Biochemist: The target is an SCP2 domain-containing protein from a Euryarchaeota archaeon.

Target sequence: MGSIADLLDELCPEIEAQLKPNLHGIFGGVIRGYLPQAWAFKTETETVTLDVNTEGSVSLRSGGSPNPDVLVKGSFDALSAALSIRNPTNVPAGSIKATPLTSKGNMAFQFLRNRFGL

Starting nanobody, numbered sequentially along the chain: QVQLQESGGGLVQAGGSLRLSCAASGTLGGNSVMGWYRQAPGKEREFVATITRDGRANYADSVKGRFTISRDNAKNTVYLQMNSLKPEDTAVYYCAVLVPGSERGKFFSIYWGQGTQVTVSS

Predicted complex (target, then binder):
Amino acid sequence: MGSIADLLDELCPEIEAQLKPNLHGIFGGVIRGYLPQAWAFKTETETVTLDVNTEGSVSLRSGGSPNPDVLVKGSFDALSAALSIRNPTNVPAGSIKATPLTSKGNMAFQFLRNRFGL
Amino acid sequence: QVQLQESGGGLVQAGGSLRLSCAASGTLGGNSVMGWYRQAPGKEREFVATITRDGRANYADSVKGRFTISRDNAKNTVYLQMNSLKPEDTAVYYCAVLVPGSERGKFFSIYWGQGTQVTVSS
């Protein structure tokens, strides 16, 4: 069984490519108001946190965050399928639960919902 | 897909007022942010103002106290009330909207209007 961190590595450059160019645009102040972000991904055996800093850079760390903005729970198999997606309809309803835990987590929740097909 | 249409530009004397409108077609999400920027001839585009769906506004220092941004969420329309206009406010004014989560695989999308001319004469 692999680590969810290896699968989450694929998300990091995707997020950076969308955020960094726009931090200097007319909506840069709005985008910065949603940063930093911490997204906790929890399986039956591990938690991995994806952090987005105020400059739009993304990093992964093992373990949880004391104050995540979004919690994503699912089995390793469900999260692996969702993160490996080439298929738009892909993940059975209810197999992954994403919960925004802060107000700024709501924007990230929308991206994660669309990315995972929730 | 969001399309934006600005209106309300024109010629006005210094000290006068104009109100710009921008109507969005299509669906805006609950976290959309609407805004205005402007571009004078020979200058780069300049941020003017933004407003969140719940009404939180931000302004460039050059327009604070003179311009007011507002939005009507039922009409998907953003307004810019411009008072005490100066010749240096002369520019094409563009509407824009940031829409989080509008397309699969995207964190957000940004849509741009075609612009409306504002000319402030001395």

Structural biologist: Every structure and binding outcome here is a prediction from a modelled interface rather than a measurement.

Biochemist: Is the predicted effect of Leu98Ala, in the binder's CDR3, positive, negative or null?

Structural biologist: Strongly negative. Leu98 rests against target Phe27 and Ile31, and with alanine no reliable binding arrangement emerges. The larger side chain probably anchors the loop on this hydrophobic patch. The starting sequence remains our template.

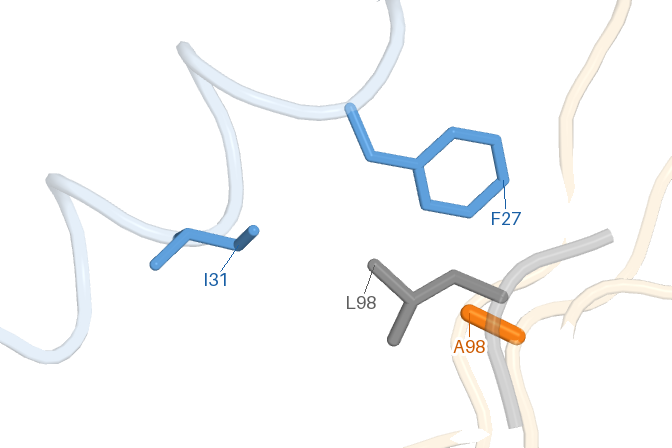
Leu98Ala beside target Phe27 and Ile31, with the old side chain gray, the new one orange and target residues blue. Each close-up shows one of several predicted models, with close polar atoms joined by dashes; only those that persist from model to model count as bonds in the text.

Biochemist: Does Pro100Leu, also in CDR3, improve predicted binding?

Structural biologist: No, it is neither better nor worse. Proline touches target Met107, and leucine reaches Tyr34 as well, but the added contact brings no clear benefit. Proline stays.

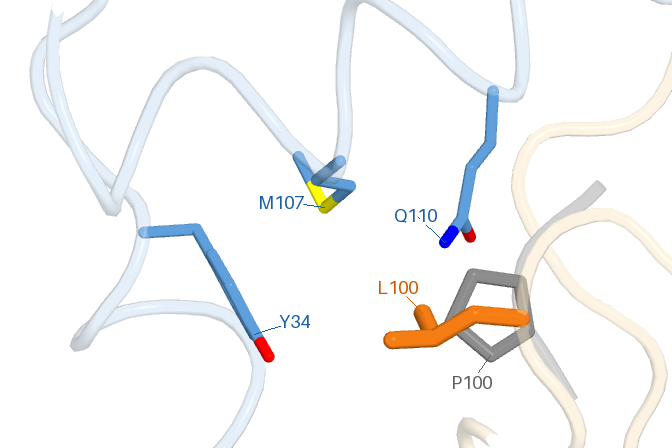
Pro100Leu with target Tyr34, Met107 and Gln110.

Biochemist: Is Phe107Leu, further along CDR3, likely to harm binding?

Structural biologist: No, it is likely beneficial, and this mutant becomes the template. Leucine keeps the backbone hydrogen bond to target Gln18 and the packing against Gln18, Leu19 and Phe111, while giving up Trp39 and Met107 in this model. Perhaps a smaller, flexible hydrophobe settles between the helices more easily than a rigid ring.

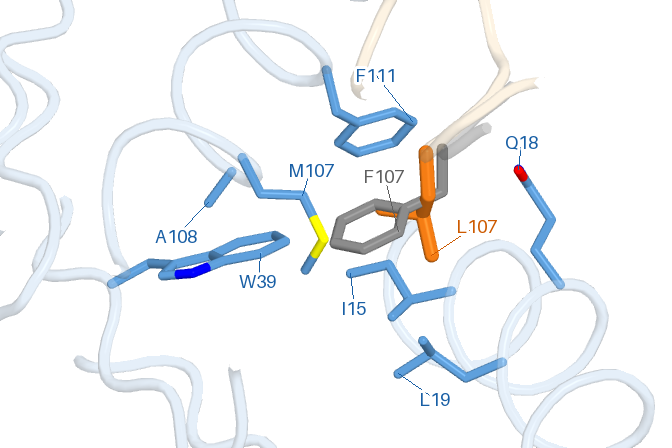
Phe107Leu among target Gln18, Leu19, Trp39, Met107 and Phe111.

Biochemist: Does Arg104Pro in CDR3 compromise predicted binding?

Structural biologist: No, it matches the template, which we keep. Arginine hydrogen-bonds to the backbone of target Asn114, whereas proline only grazes that residue. The bond seems dispensable.

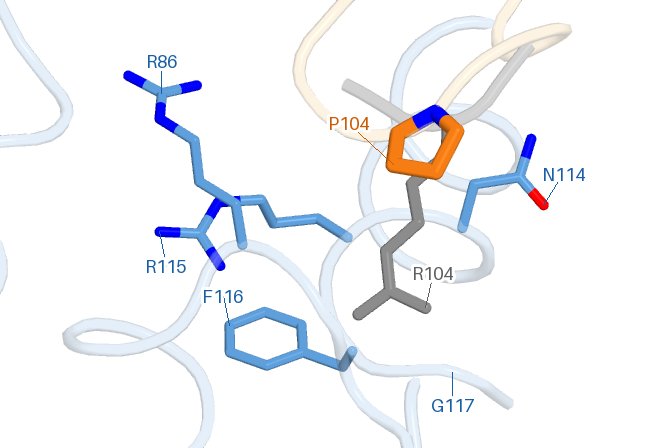
Arg104Pro near target Asn114 and Arg115.

Biochemist: Is Thr50Ile in CDR2 predicted to be favourable or unfavourable?

Structural biologist: Neither; it looks neutral, so threonine stays. Threonine lies against target Phe27 and Val30, and isoleucine retains only Phe27. Extra hydrophobicity here offers no evident advantage.

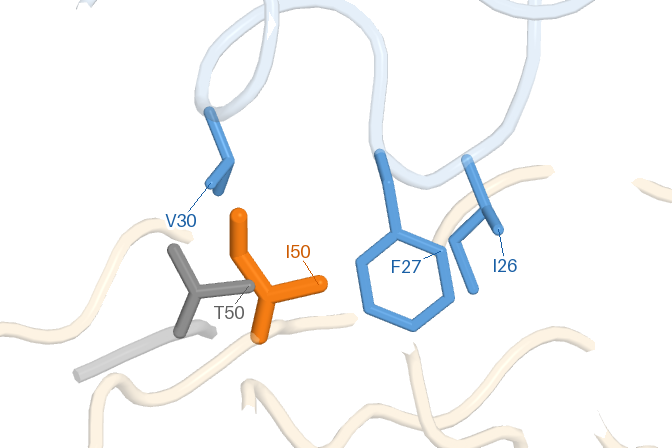
Thr50Ile with target Ile26, Phe27 and Val30.

Biochemist: Would the CDR3 mutant Val97Leu be preferred over the template?

Structural biologist: No, neither is predicted to bind better, and we keep valine. Both side chains merely brush target Phe27, so this position probably contributes little directly.

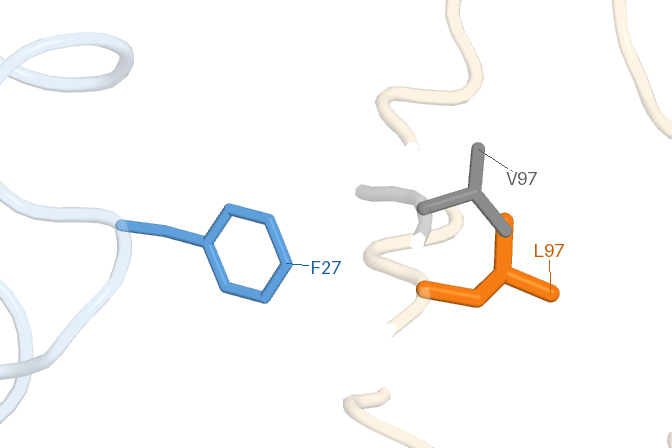
Val97Leu near target Phe27.

Biochemist: What is the predicted effect of Pro100Ile?

Structural biologist: Positive, and it joins the template. Isoleucine keeps proline's contact with target Met107 and adds Tyr34, although binder Gly101 loses its backbone hydrogen bond to target Asn114. Leucine reaches the same residues without a gain, on the earlier template, so contacts alone don't explain this. Isoleucine's branching near the backbone may fit better.

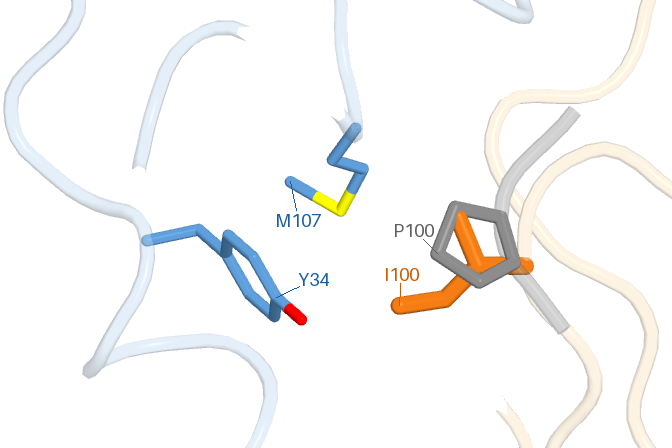
Pro100Ile against target Tyr34 and Met107.

Biochemist: Does Phe108Ile in CDR3 improve predicted binding?

Structural biologist: No, it is a regression, and phenylalanine stays. The ring sits on target Asn22 and Ile31. Isoleucine touches both, plus Leu19, but binder Thr50 loses target Phe27 and binder Ile100 loses target Tyr34. The broad ring may help seat the rest of the interface.

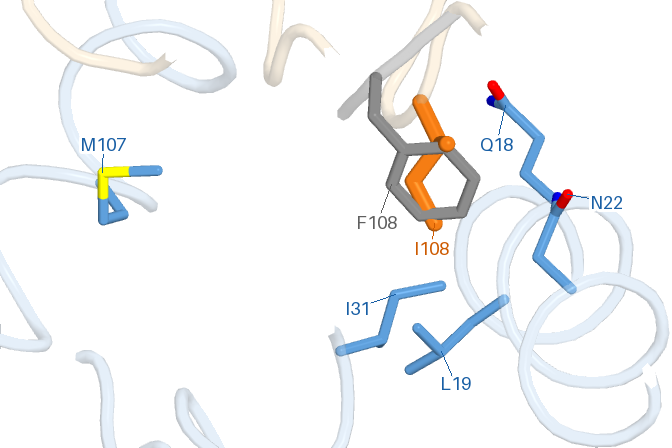
Phe108Ile with target Leu19, Asn22 and Ile31.

Biochemist: Is Ile110Val, late in CDR3, likely to harm binding?

Structural biologist: Yes, likely harmful, so we retain isoleucine. Both residues meet target Phe27, but valine is a carbon shorter, and binder Thr50 also loses touch with that ring. I infer that Phe27 is less snugly enclosed.

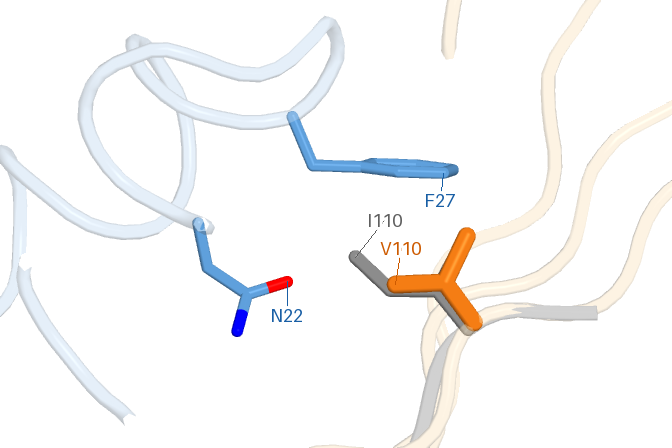
Ile110Val beside target Asn22 and Phe27.

Biochemist: Does Gly105Lys in CDR3 compromise predicted binding?

Structural biologist: Yes, it does, so glycine stays. The backbone hydrogen bond to target Gln18 survives, and lysine lies along target Arg115. Binder Arg104 also approaches Arg115, hydrogen-bonding to its backbone but bringing like charges together, while binder Leu98 loses target Ile31. Repulsion or the loss of glycine's flexibility could be responsible.

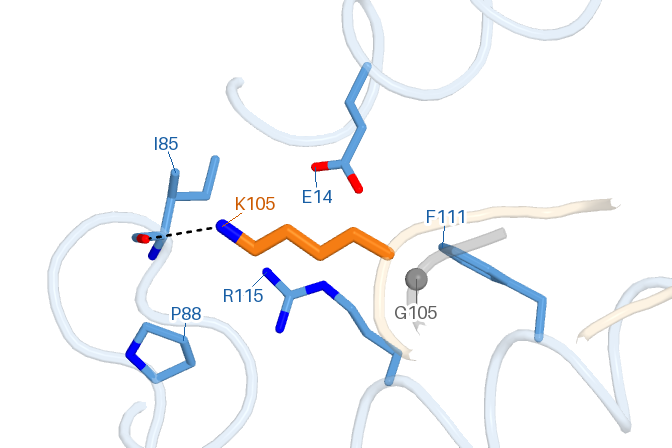
Gly105Lys near target Glu14, Phe111 and Arg115.

Biochemist: Is Leu107Tyr predicted to be favourable or unfavourable?

Structural biologist: Very unfavourable; leucine stays. Tyrosine keeps target Gln18 and Phe111, gains Ile15 and hydrogen-bonds to Glu14, but loses Leu19. Since phenylalanine also trails leucine, this site seems to prefer a compact aliphatic group, and the hydroxyl's bond evidently doesn't compensate.

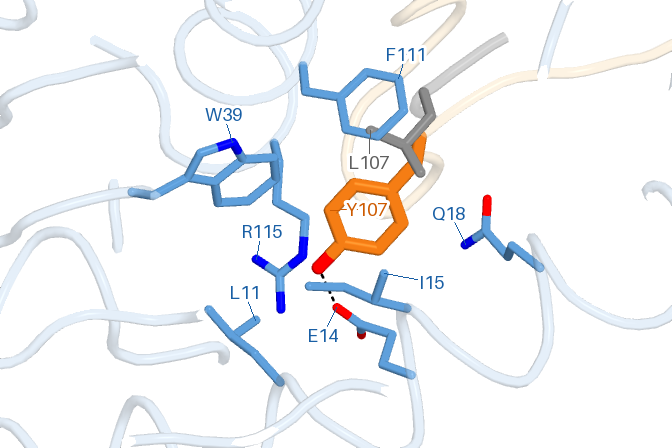
Leu107Tyr with target Glu14, Ile15, Gln18 and Phe111.

Biochemist: Would Phe108Ser be preferred over the template?

Structural biologist: No, the template is predicted to bind far better. Serine trades the ring's packing on target Asn22 and Ile31 for a hydrogen bond to Asn22, and binder Ile100 loses target Tyr34. A small polar group probably leaves hydrophobic surface uncovered.

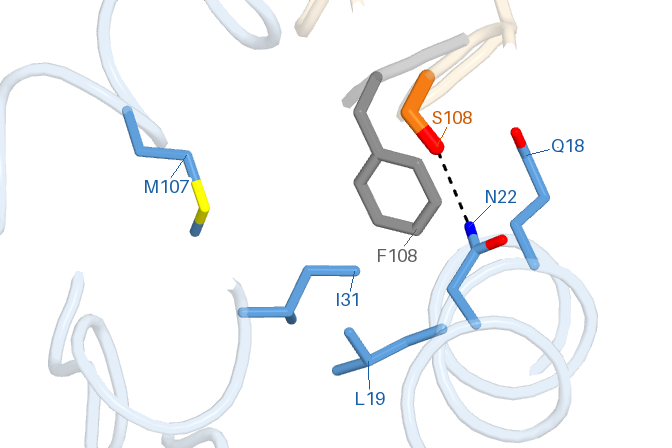
Phe108Ser with target Leu19, Asn22 and Ile31.

Biochemist: And is the predicted effect of Phe108Thr positive, negative or null?

Structural biologist: Strongly negative, so phenylalanine remains. Threonine also hydrogen-bonds to target Asn22 and gives up Ile31, while binder Val33 and Thr50 lose target Phe27. Taken with isoleucine and serine, this suggests that both size and hydrophobicity matter here.

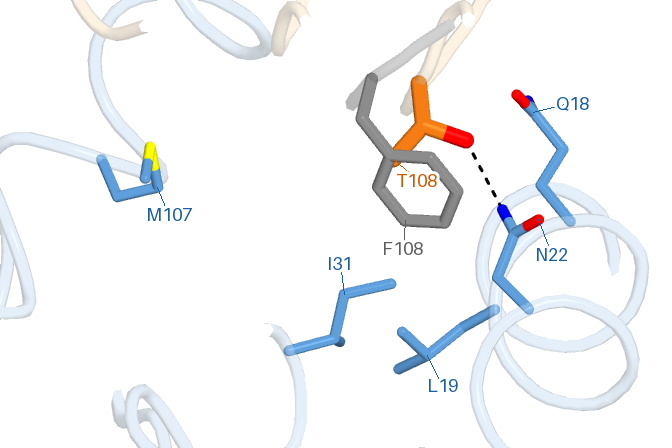
Phe108Thr with target Leu19, Asn22 and Ile31.

Biochemist: Does Asn31Asp in CDR1 improve predicted binding?

Structural biologist: No, it is a regression, and asparagine stays. Neither residue holds a consistent contact with the target in these models, so the contacts don't explain the cost of the added negative charge.

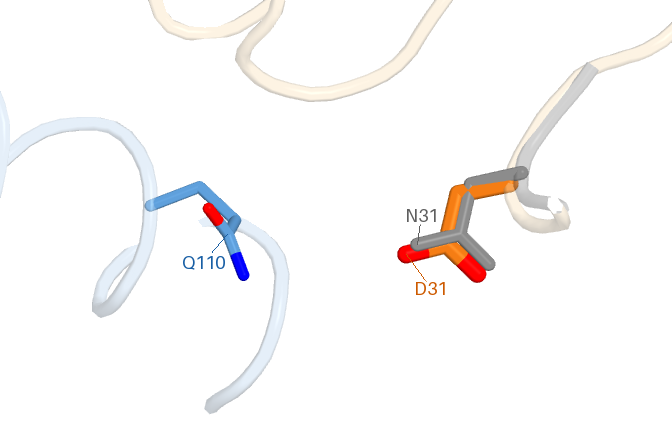
Asn31Asp near target Gln110.

Biochemist: Is Lys106Arg in CDR3 likely to harm binding?

Structural biologist: No, it is likely beneficial, and we carry it forward. Lysine only skims target Gln18 and Phe111, whereas arginine settles against Gln18. Binder Arg104 gains a hydrogen bond to the backbone of target Leu118, and binder Ile110 reaches target Asn22. The charge is unchanged, so arginine's broad, flat tip may provide the better fit.

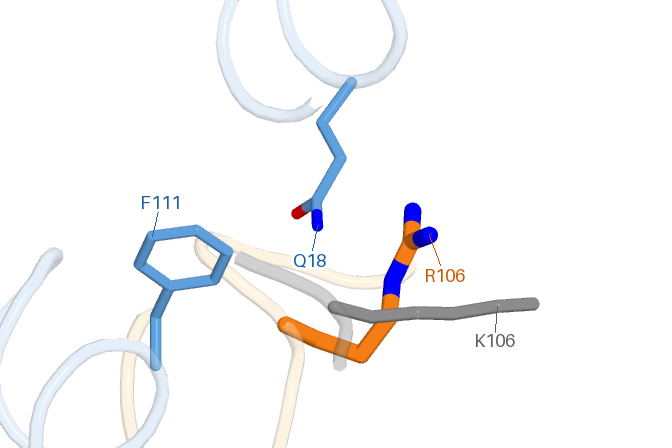
Lys106Arg beside target Gln18 and Phe111.

Biochemist: Does Val33Ile in CDR1 compromise predicted binding?

Structural biologist: Yes, it does, and valine stays. Both contact target Phe27 and Val30, so the extra carbon finds no new partner, and binder Arg104 loses its bond to target Leu118. Crowding is plausible, though the contacts don't establish it.

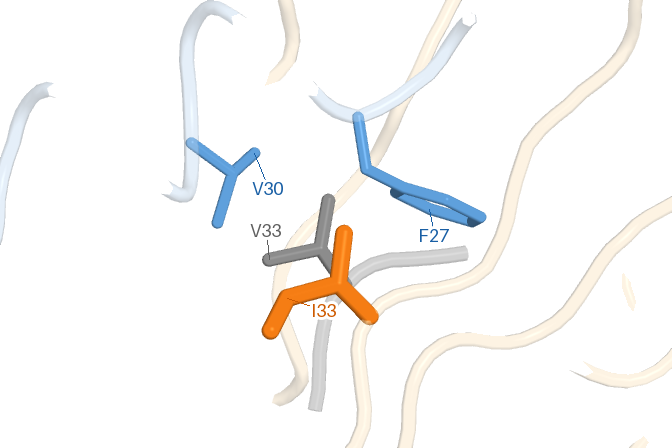
Val33Ile against target Phe27 and Val30.

Biochemist: On this template, is Arg104Pro predicted to be favourable or unfavourable?

Structural biologist: Neither; it looks neutral again, and arginine stays. Arginine now lies against target Asn114 and hydrogen-bonds to it and to the Leu118 backbone. Proline keeps only the packing on Asn114, suggesting that those bonds add little net benefit.

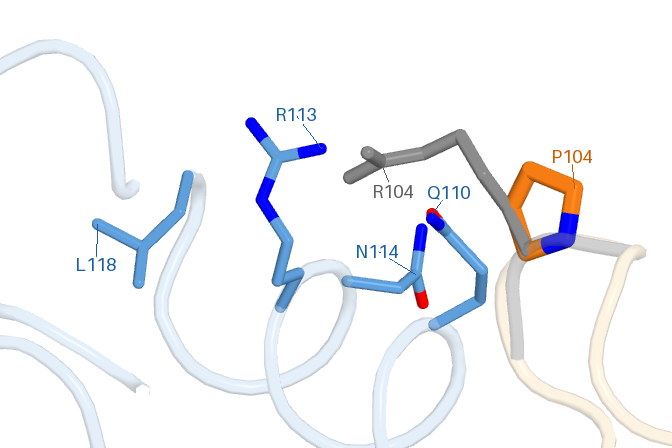
Arg104Pro with target Arg113, Asn114 and Leu118.

Biochemist: Would Ile100Ser be preferred over the template?

Structural biologist: No, the template is predicted to bind far better. Serine still touches target Met107 but loses Tyr34, and the nanobody shifts position. Binder Leu98 leaves target Val30, and binder Arg106 leaves target Gln18. Despite new hydrogen bonds elsewhere, the loop seems to need a nonpolar support here.

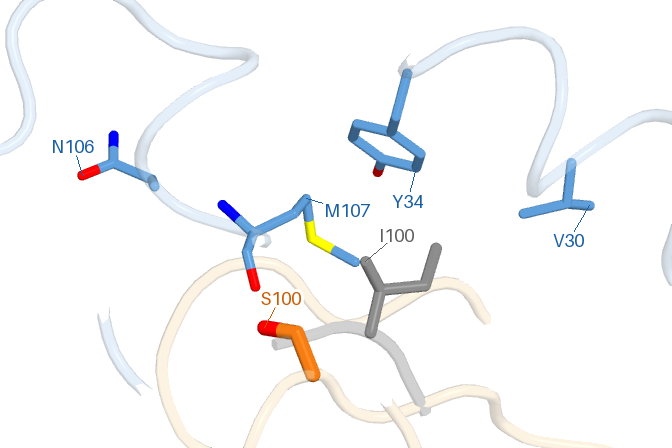
Ile100Ser with target Val30, Tyr34 and Met107.

Biochemist: What is the predicted effect of Arg104Met?

Structural biologist: Null, so the template stands. Methionine gives up arginine's hydrogen bonds to target Asn114 and Leu118 and lies against Arg113 and Asn114. As with proline, the positive charge appears unnecessary.

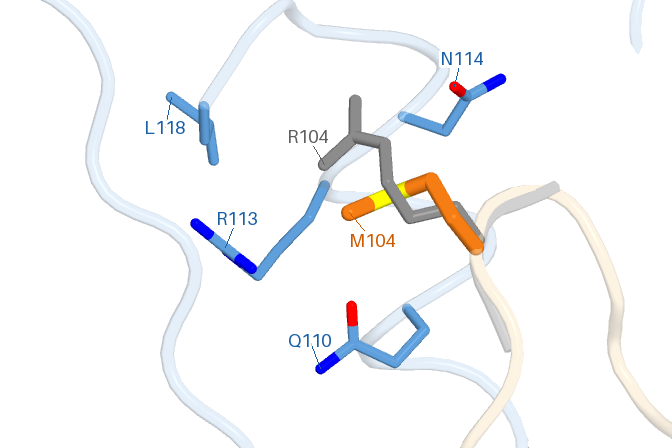
Arg104Met with target Arg113, Asn114 and Leu118.

Biochemist: Which design is best overall?

Structural biologist: The one combining Phe107Leu, Pro100Ile and Lys106Arg. It is predicted to bind far better than the starting nanobody, with a confidently modelled interface.

Final sequence: QVQLQESGGGLVQAGGSLRLSCAASGTLGGNSVMGWYRQAPGKEREFVATITRDGRANYADSVKGRFTISRDNAKNTVYLQMNSLKPEDTAVYYCAVLVIGSERGRLFSIYWGQGTQVTVSS

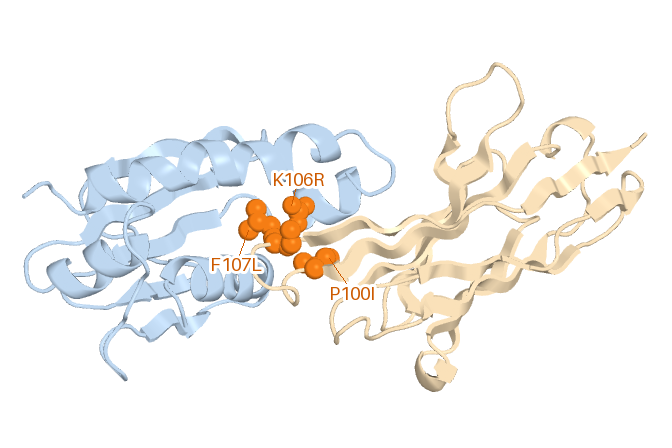
The final complex, with the target pale blue, the binder pale orange and side chains that differ from the start as orange spheres.

Biochemist: So what does this target want from a binder?

Structural biologist: The predictions favor closely fitted hydrophobic side chains, mostly from CDR3. Binder Leu98 covers target Phe27, Val30 and Ile31, with binder Val33 and Ile110 also around Phe27. Binder framework residues Tyr37, Phe47 and Trp112 meet target Ile26, though no mutant tests them.

Binder position 100 favors isoleucine against target Tyr34 and Met107. Position 107 favors leucine, which in the final model contacts target Gln18, Leu19, Trp39, Met107, Ala108 and Phe111. Position 108 favors phenylalanine's large ring over target Leu19, Asn22 and Ile31. Target Gln18 takes backbone hydrogen bonds from binder Gly105 and Leu107, with Arg106 alongside. Binder positions 50, 97 and 104 tolerate the replacements tried.

The predictions argue against shrinking binder residues 98, 108 or 110, enlarging 33, or placing lysine at 105 or aspartate at 31. They especially disfavor small polar residues at 100 and 108 and tyrosine at 107: at these sites, a new hydrogen bond does not make up for lost hydrophobic fit.